The target is a DUF5655 domain-containing protein from Bacteroidota.

Target sequence: MDRTAEILHRFEASWSETELHYKDLLDNYPGWERTRPVLKFIEELRAAGWGKYFRLGTSIHRLIISRSVNFGLRADQKYVMIEAYDNQFEVTLRDGYKSYRKYRVDNLYDERVMKLLETLKGTLVD

Starting minibinder sequence: MTRLERVEQLAKSGIFSNKDDFDQADAFELANKVSPEDKATVEQMIEDGATGKELFKFMFKVLNR

Computed backbone of the complex, before any changes:
């Protein structure tokens, strides 16, 4: 398997693993219903062909979207973090441990969120 | 160094060699948002050698109470 094919395989696996993570959270742990729109967002992005651009990961209940091949987070990587609240989402572009851009949105398809994903897509896969 | 001290250093550095190290550091940091009793439980679980996955499952239970 060449390197491009291996990266795509690892990204695809990360989307499947992240979907299972949220399904387990929603099915087996009370009080997490607010994350259901995040699972729906992941499923819809994957269906729309976004699975080849990013690795997904999780920070307990928070979604991490990155360009990392192996383990998702280094001090020199950019990533998007999404945290669901009862009536809104907090979406952050992080650069290492610093929050660079932060939005509170009612809908994950907000143009600012989609622009962050386009920005992240343009960064180096490593 | 203790397991807890190692995880604290990982959280401060933000440099992770694998997913389990990330998950342990992440649970350690988010435990600051739970009760003192639950935070002490997270810390004891780390000292006892709990995996990041085990810590996440505990955090799923306590972050909402």
């Amino acid at each position: 398997m060449d390197r491009t094919a291996e990266i795509l395989h690892r990204f695809e696996a990360s989307w499947s693993e992240t979907e299972l993570h949220y399904k387990d959270l929603l099915d087996n742990y009370p009080g997490w219903e607010r994350t259901r729109p995040v699972l729906k967002f992941i499923e819809e992005l994957r269906a729309a062909g976004w699975g080849k651009y990013f690795r997904l990961g999780t920070s307990i209940h928070r979604l991490i979207i990155s360009r990392s091949v192996n383990f998702g987070l280094r001090a020199d990587q950019k990533y998007v973090m999404i945290e669901a609240y009862d009536n809104q989402f907090e979406v952050t572009l992080r650069d290492g441990y610093k929050s660079y851009r932060k939005y509170r949105v009612d809908n994950l398809y907000d143009e600012r969120v989609m622009k962050l994903l386009e920005t992240l897509k343009g960064t180096l896969v490593d | 160094m203790t397991r807890l001290e190692r995880v604290e250093q990982l959280a401060k550095s933000g440099i992770f060699s694998n997913k389990d190290d990330f998950d342990q550091a992440d649970a350690f940091e988010l435990a600051n948002k739970v009760s003192p009793e639950d935070k002490a439980t997270v810390e004891q679980m780390i000292e006892d050698g709990a995996t990041g996955k085990e810590l996440f499952k505990f955090m799923f239970k306590v972050l909402n109470r």

All structures and binding changes here are computational predictions, unconfirmed by measurement.

## Mutant 1

What does A27E/F60V do, changing binder helices 2 and 4? It is predicted to impair binding. Binder Phe60 lies against target His21, Leu25, Tyr29 and Ile60; the smaller valine reaches only Tyr29 and Trp32. Binder Glu27 finds no lasting partner. Lost hydrophobic contact may matter, but the binder also shifts position.

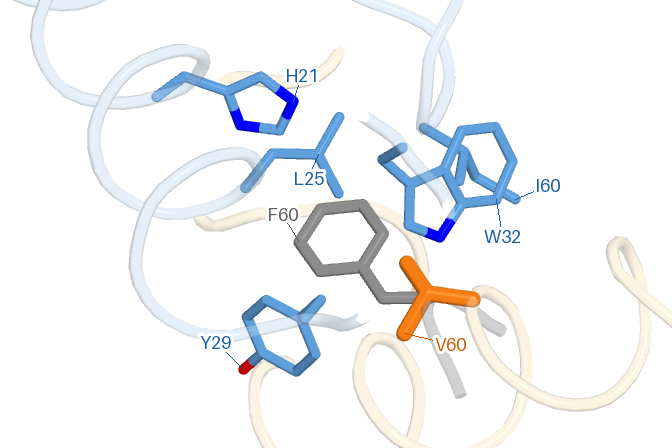
F60V (old side chain gray, new orange) with target His21, Leu25, Tyr29, Trp32 and Ile60 (blue). In every panel, a dashed line is a polar contact in that particular model; the discussion ignores those that don't recur across predictions.

## Mutant 2

How do the larger side chains of D26Y/K57Y/N64R fare? Predicted binding is sharply reduced. In the parent sequence, Asp26 bonds to target Ser59 and Arg62, Lys57 rests on target Tyr29, and Asn64 hydrogen-bonds to target Gly31 and Arg34. The mutant cannot be placed reliably, so disruption of these contacts is only an inference.

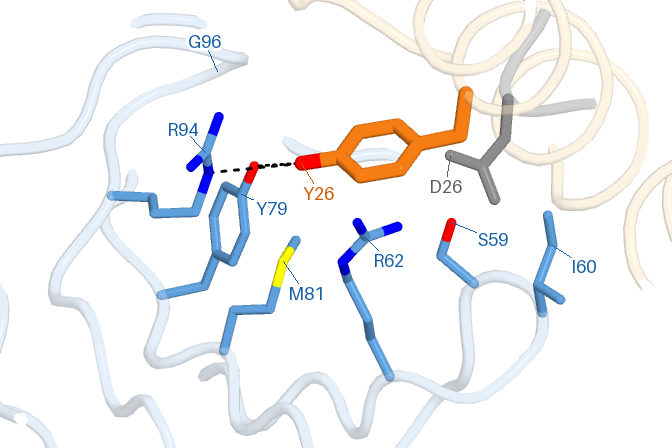
D26Y near target Ser59, Ile60 and Arg62.

## Mutant 3

What about F16D/S17D/N64H, which puts two acids in a binder loop? It is expected to hurt badly, and no dependable complex emerges. The original loop brushes target Phe71 and Leu73, hydrophobic neighbours that may suit charges poorly, though replacing binder Asn64 could equally be responsible.

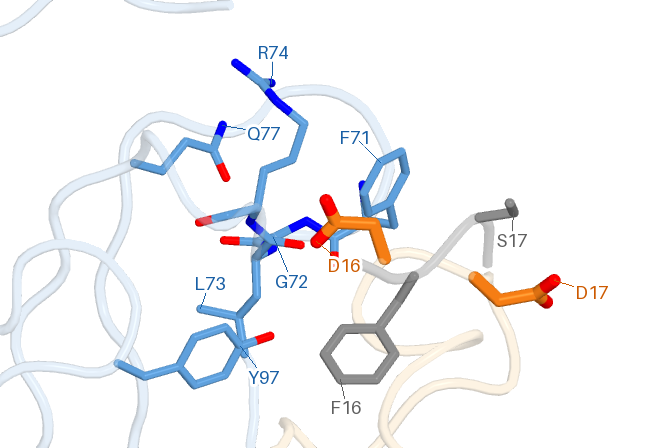
F16D/S17D overlaid on the earlier pose, near target Phe71 and Leu73.

## Mutant 4

What happens when L30Q/N64L makes one site polar and another hydrophobic? The modelled interface deteriorates severely, leaving the binder's placement uncertain. Glutamine may be a poor substitute for binder Leu30 against target Ile60, and a leucine side chain cannot form the hydrogen bonds of binder Asn64.

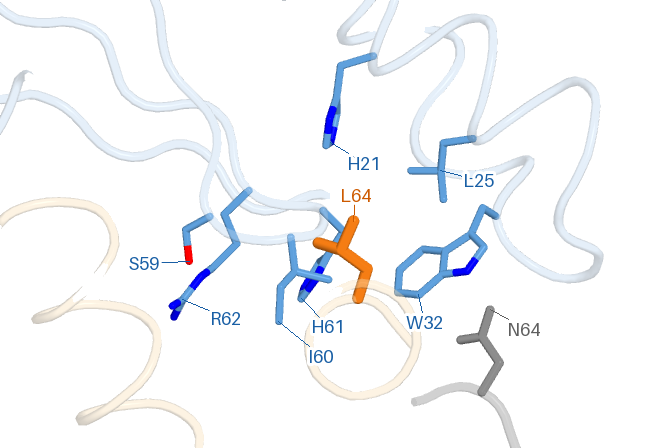
N64L overlaid on the earlier pose, with target Leu25, Trp32 and Ile60.

## Mutant 5

How does helix 4 respond to F56Y/F60V/L63G? Predicted binding is essentially unchanged, and the start remains the parent sequence. Binder Tyr56 keeps target His21 and Ile60, binder Val60 meets target Leu25, Tyr29 and Trp32, and binder Gly63 gives up nearly all contact. The contacts do not explain why this costs so little.

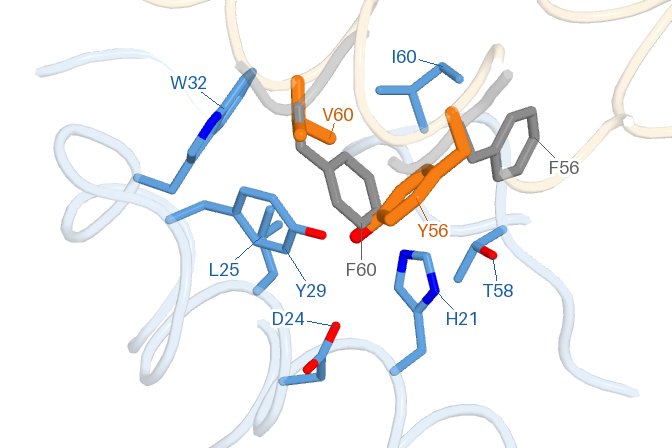
F56Y/F60V with target His21, Leu25, Tyr29, Trp32 and Ile60.

## Mutant 6

What follows from N18S/L30Y, in the loop and helix 2? It is predicted to improve binding greatly and becomes the parent sequence. Binder Tyr30 retains target Ile60 and Arg62 and adds His61, while binder Ser18, like the asparagine, only grazes target Phe71. The broader ring may help, but neither mutation is tested alone.

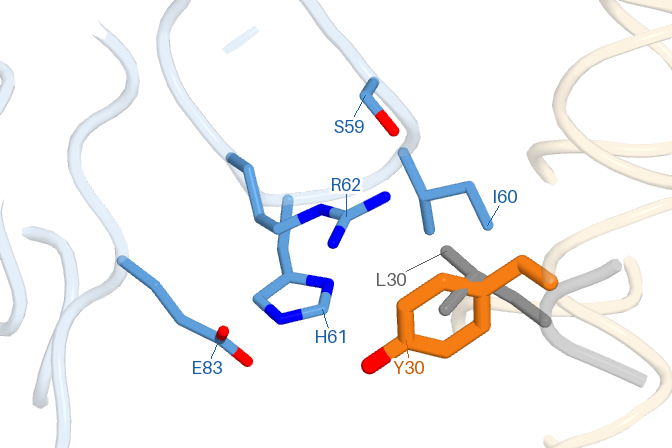
L30Y beside target Ile60, His61 and Arg62.

## Mutant 7

And if leucine returns, as part of F22Q/Y30L/K33R? The modelled interface improves, and all three mutations carry forward. Binder Leu30 now reaches target His61 too, so that contact needs no tyrosine. Binder Arg33 forms a salt bridge to target Glu83 that lysine lacked, despite the nearby positive charge of target Arg62. Binder residue 22 trades target Ile64, Gly72 and Leu73 for Phe71, and binder Lys19 gains hydrogen bonds to target Thr58. These new polar links plausibly contribute.

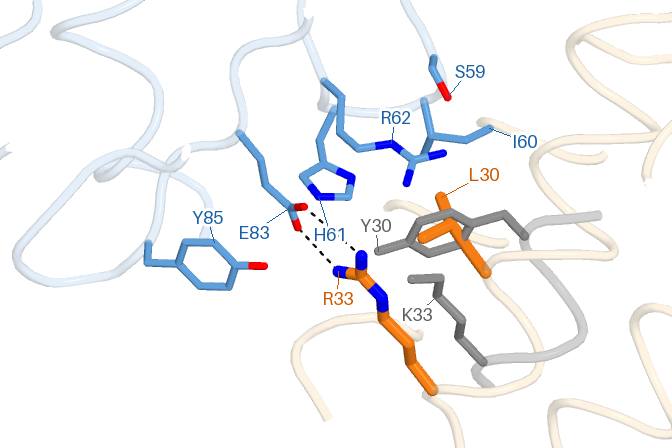
Y30L/K33R with target Ile60, His61, Arg62 and Glu83.

## Mutant 8

Where does Q22M/K57R/K61G lead? It is predicted to destabilize the complex strongly. Binder Met22 still meets target Phe71, but binder Arg57 and Gly61 largely release target Tyr29, and binder Lys19 loses its bonds to target Thr58. Losses on either helix could be the cause.

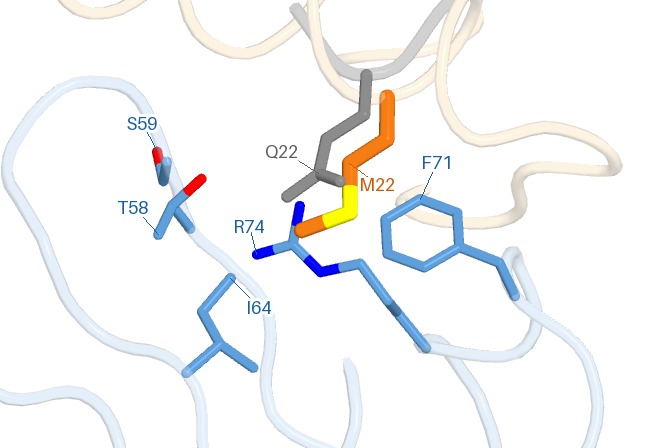
Q22M near target Thr58, Ile64 and Phe71.

## Mutant 9

Does A11V/D26G, in helices 1 and 2, help or hurt? It is expected to hurt. Binder residue 11 still only skims target Tyr97, whereas binder Gly26 loses the hydrogen bond to target Ser59, and binder Lys19 lets go of target Thr58. Glycine may also loosen the helix.

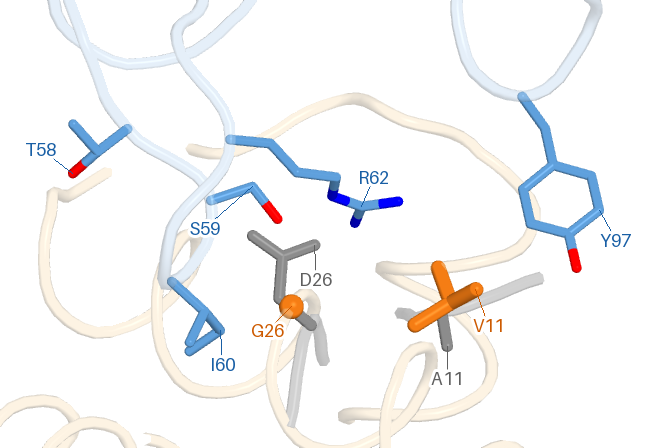
A11V/D26G with target Ser59, Ile60 and Tyr97.

## Mutant 10

What should we expect of F28Y/N64P? Predicted binding is reduced. Binder residue 28 has no stable target contact either way. At the end of helix 4, Pro64 makes a backbone hydrogen bond to target Arg34 but loses Gly31 and Trp32, probably for want of asparagine's amide.

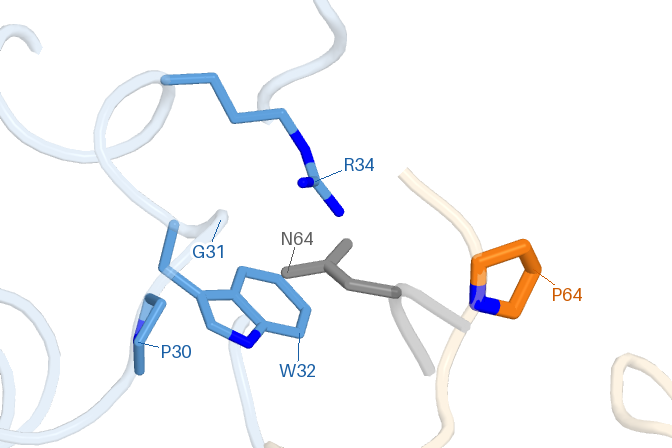
N64P beside target Gly31, Trp32 and Arg34.

## Mutant 11

What does K19M do by itself, early in helix 2? It is predicted to impair binding severely, with no trustworthy bound arrangement. Binder Lys19 lies against target Phe71 and hydrogen-bonds to both the backbone and side chain of target Thr58. Methionine offers a long chain without the charged amine, suggesting that the amine is what counts.

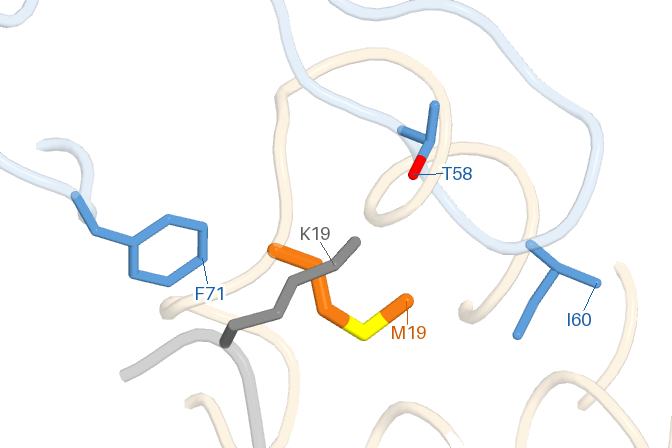
K19M overlaid on the earlier pose, near target Thr58 and Phe71.

## Mutant 12

How does the more polar L30S/F60D/N64R compare? The modelled interface deteriorates greatly, and the binder's position is unresolved. Binder Leu30 and Phe60 normally cover target Ile60. Removing both probably wastes that hydrophobic surface, especially with an acid in the ring's place, though binder Asn64 is lost too.

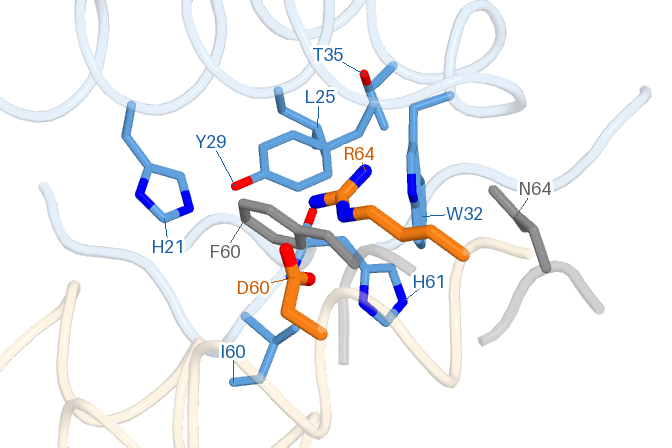
F60D/N64R overlaid on the earlier pose, near target Leu25, Tyr29 and Trp32.

## Mutant 13

And F60I alone? It is predicted to stabilize the complex and joins the parent sequence. Binder Ile60 gives up target His21 but keeps target Leu25, Tyr29 and Ile60. It also presses against target Trp32 while retaining the backbone hydrogen bond there. A branched hydrophobic side chain seems to fit this patch better than a flat ring.

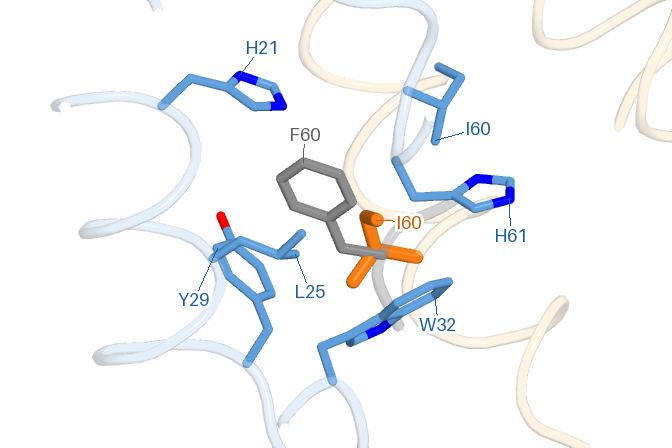
F60I among target His21, Leu25, Tyr29, Trp32 and Ile60.

## Mutant 14

What comes of F16Y/S18N/F56V? Predicted binding stays about level, so the parent sequence is kept. Binder Tyr16 leaves target Phe71, which binder Asn18 only brushes, and binder Val56 loses target His21 and Tyr29. New contacts from binder Met59 and Lys61, to target Ile60 and Tyr29 respectively, may compensate.

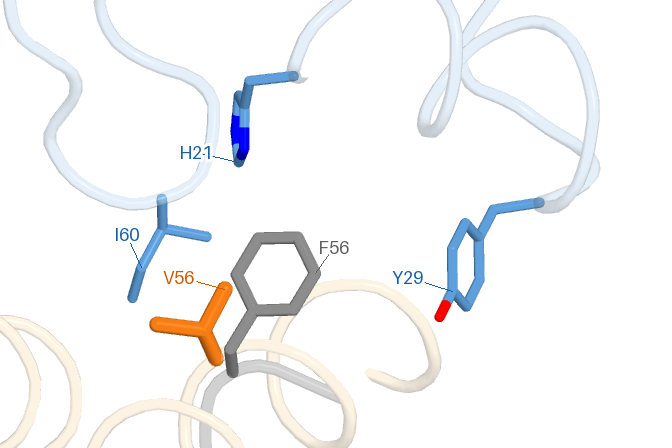
F56V with target His21, Tyr29 and Ile60.

## Mutant 15

Which way does G14A/K19H/D26L go? It is expected to hurt greatly. Ala14 in the binder loop stays peripheral. Binder His19 and Leu26 still touch target Phe71 and Ser59, but the hydrogen bonds to target Thr58 and Ser59 disappear. Contact alone apparently cannot replace them.

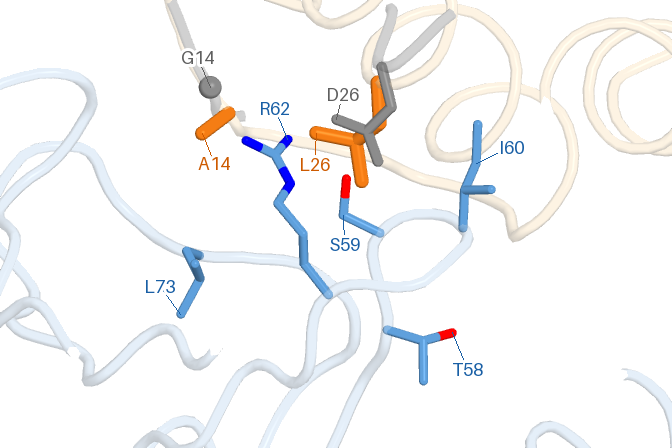
G14A/D26L with target Thr58, Ser59 and Leu73.

## Mutant 16

What is the effect of A11L/E29D? The modelled interface is about as good as before, and neither mutation is kept. Binder Leu11 gains packing and a backbone hydrogen bond with target Tyr97, while the shorter binder Asp29 loses the salt bridge to target Arg62. The two effects may cancel.

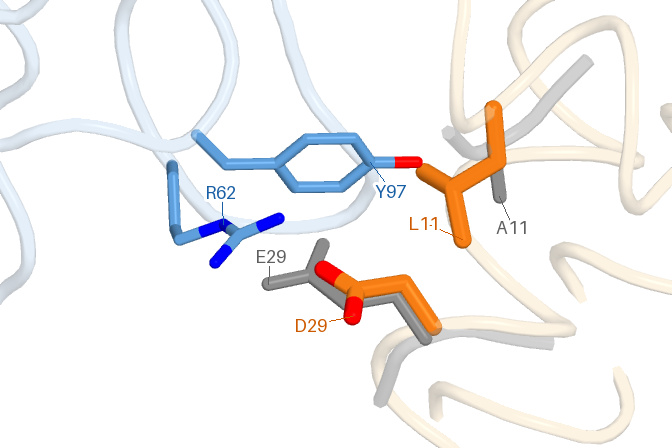
A11L/E29D with target Tyr97 and Arg62.

## Mutant 17

How does Q22Y/F56R fare? Predicted binding is reduced. Binder Arg56 gains hydrogen bonds to target His21 and Thr58 but leaves Tyr29, and binder Tyr22 loses target Phe71. Binder Lys19 again forfeits its bonds to target Thr58, which may outweigh the gains.

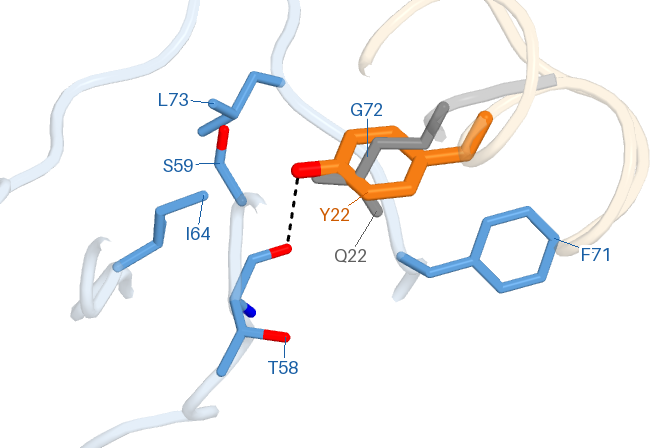
Q22Y near target Thr58, Ile64 and Phe71.

## What the target wants

The best design in the series carries N18S/F22Q/K33R/F60I and is predicted to bind far better than the start.

Its sequence: MTRLERVEQLAKSGIFSSKDDQDQADAFELANRVSPEDKATVEQMIEDGATGKELFKFMIKVLNR

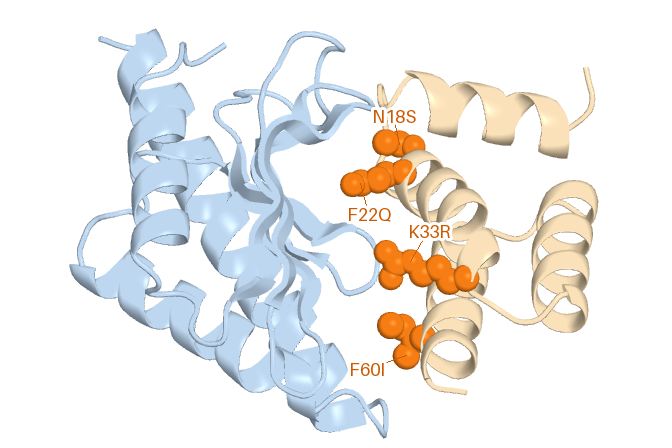
The final complex, with the target pale blue, the binder pale orange and side chains that differ from the start as orange spheres.

On binder helix 2, the predictions favor polar partners for the target's strands: Lys19 and Gln22 for target Thr58, Asp26 for target Ser59, Glu29 for target Arg62, and Arg33 for target Glu83. Of these, only Lys19 is tested alone. Binder position 30 suits leucine or tyrosine against target Ile60 and His61.

On helix 4, they favor a hydrophobic residue at position 60, preferably isoleucine, facing target Leu25, Tyr29, Trp32 and Ile60, with binder Asn64 bonding to target Gly31 and Arg34. Binder position 56 appears to tolerate tyrosine or valine.

The predictions argue against removing the amine of binder Lys19. They also disfavor replacing binder Asp26 or Asn64, putting glutamine or serine at position 30, or placing an acid at position 60, although that evidence comes only from combined mutations.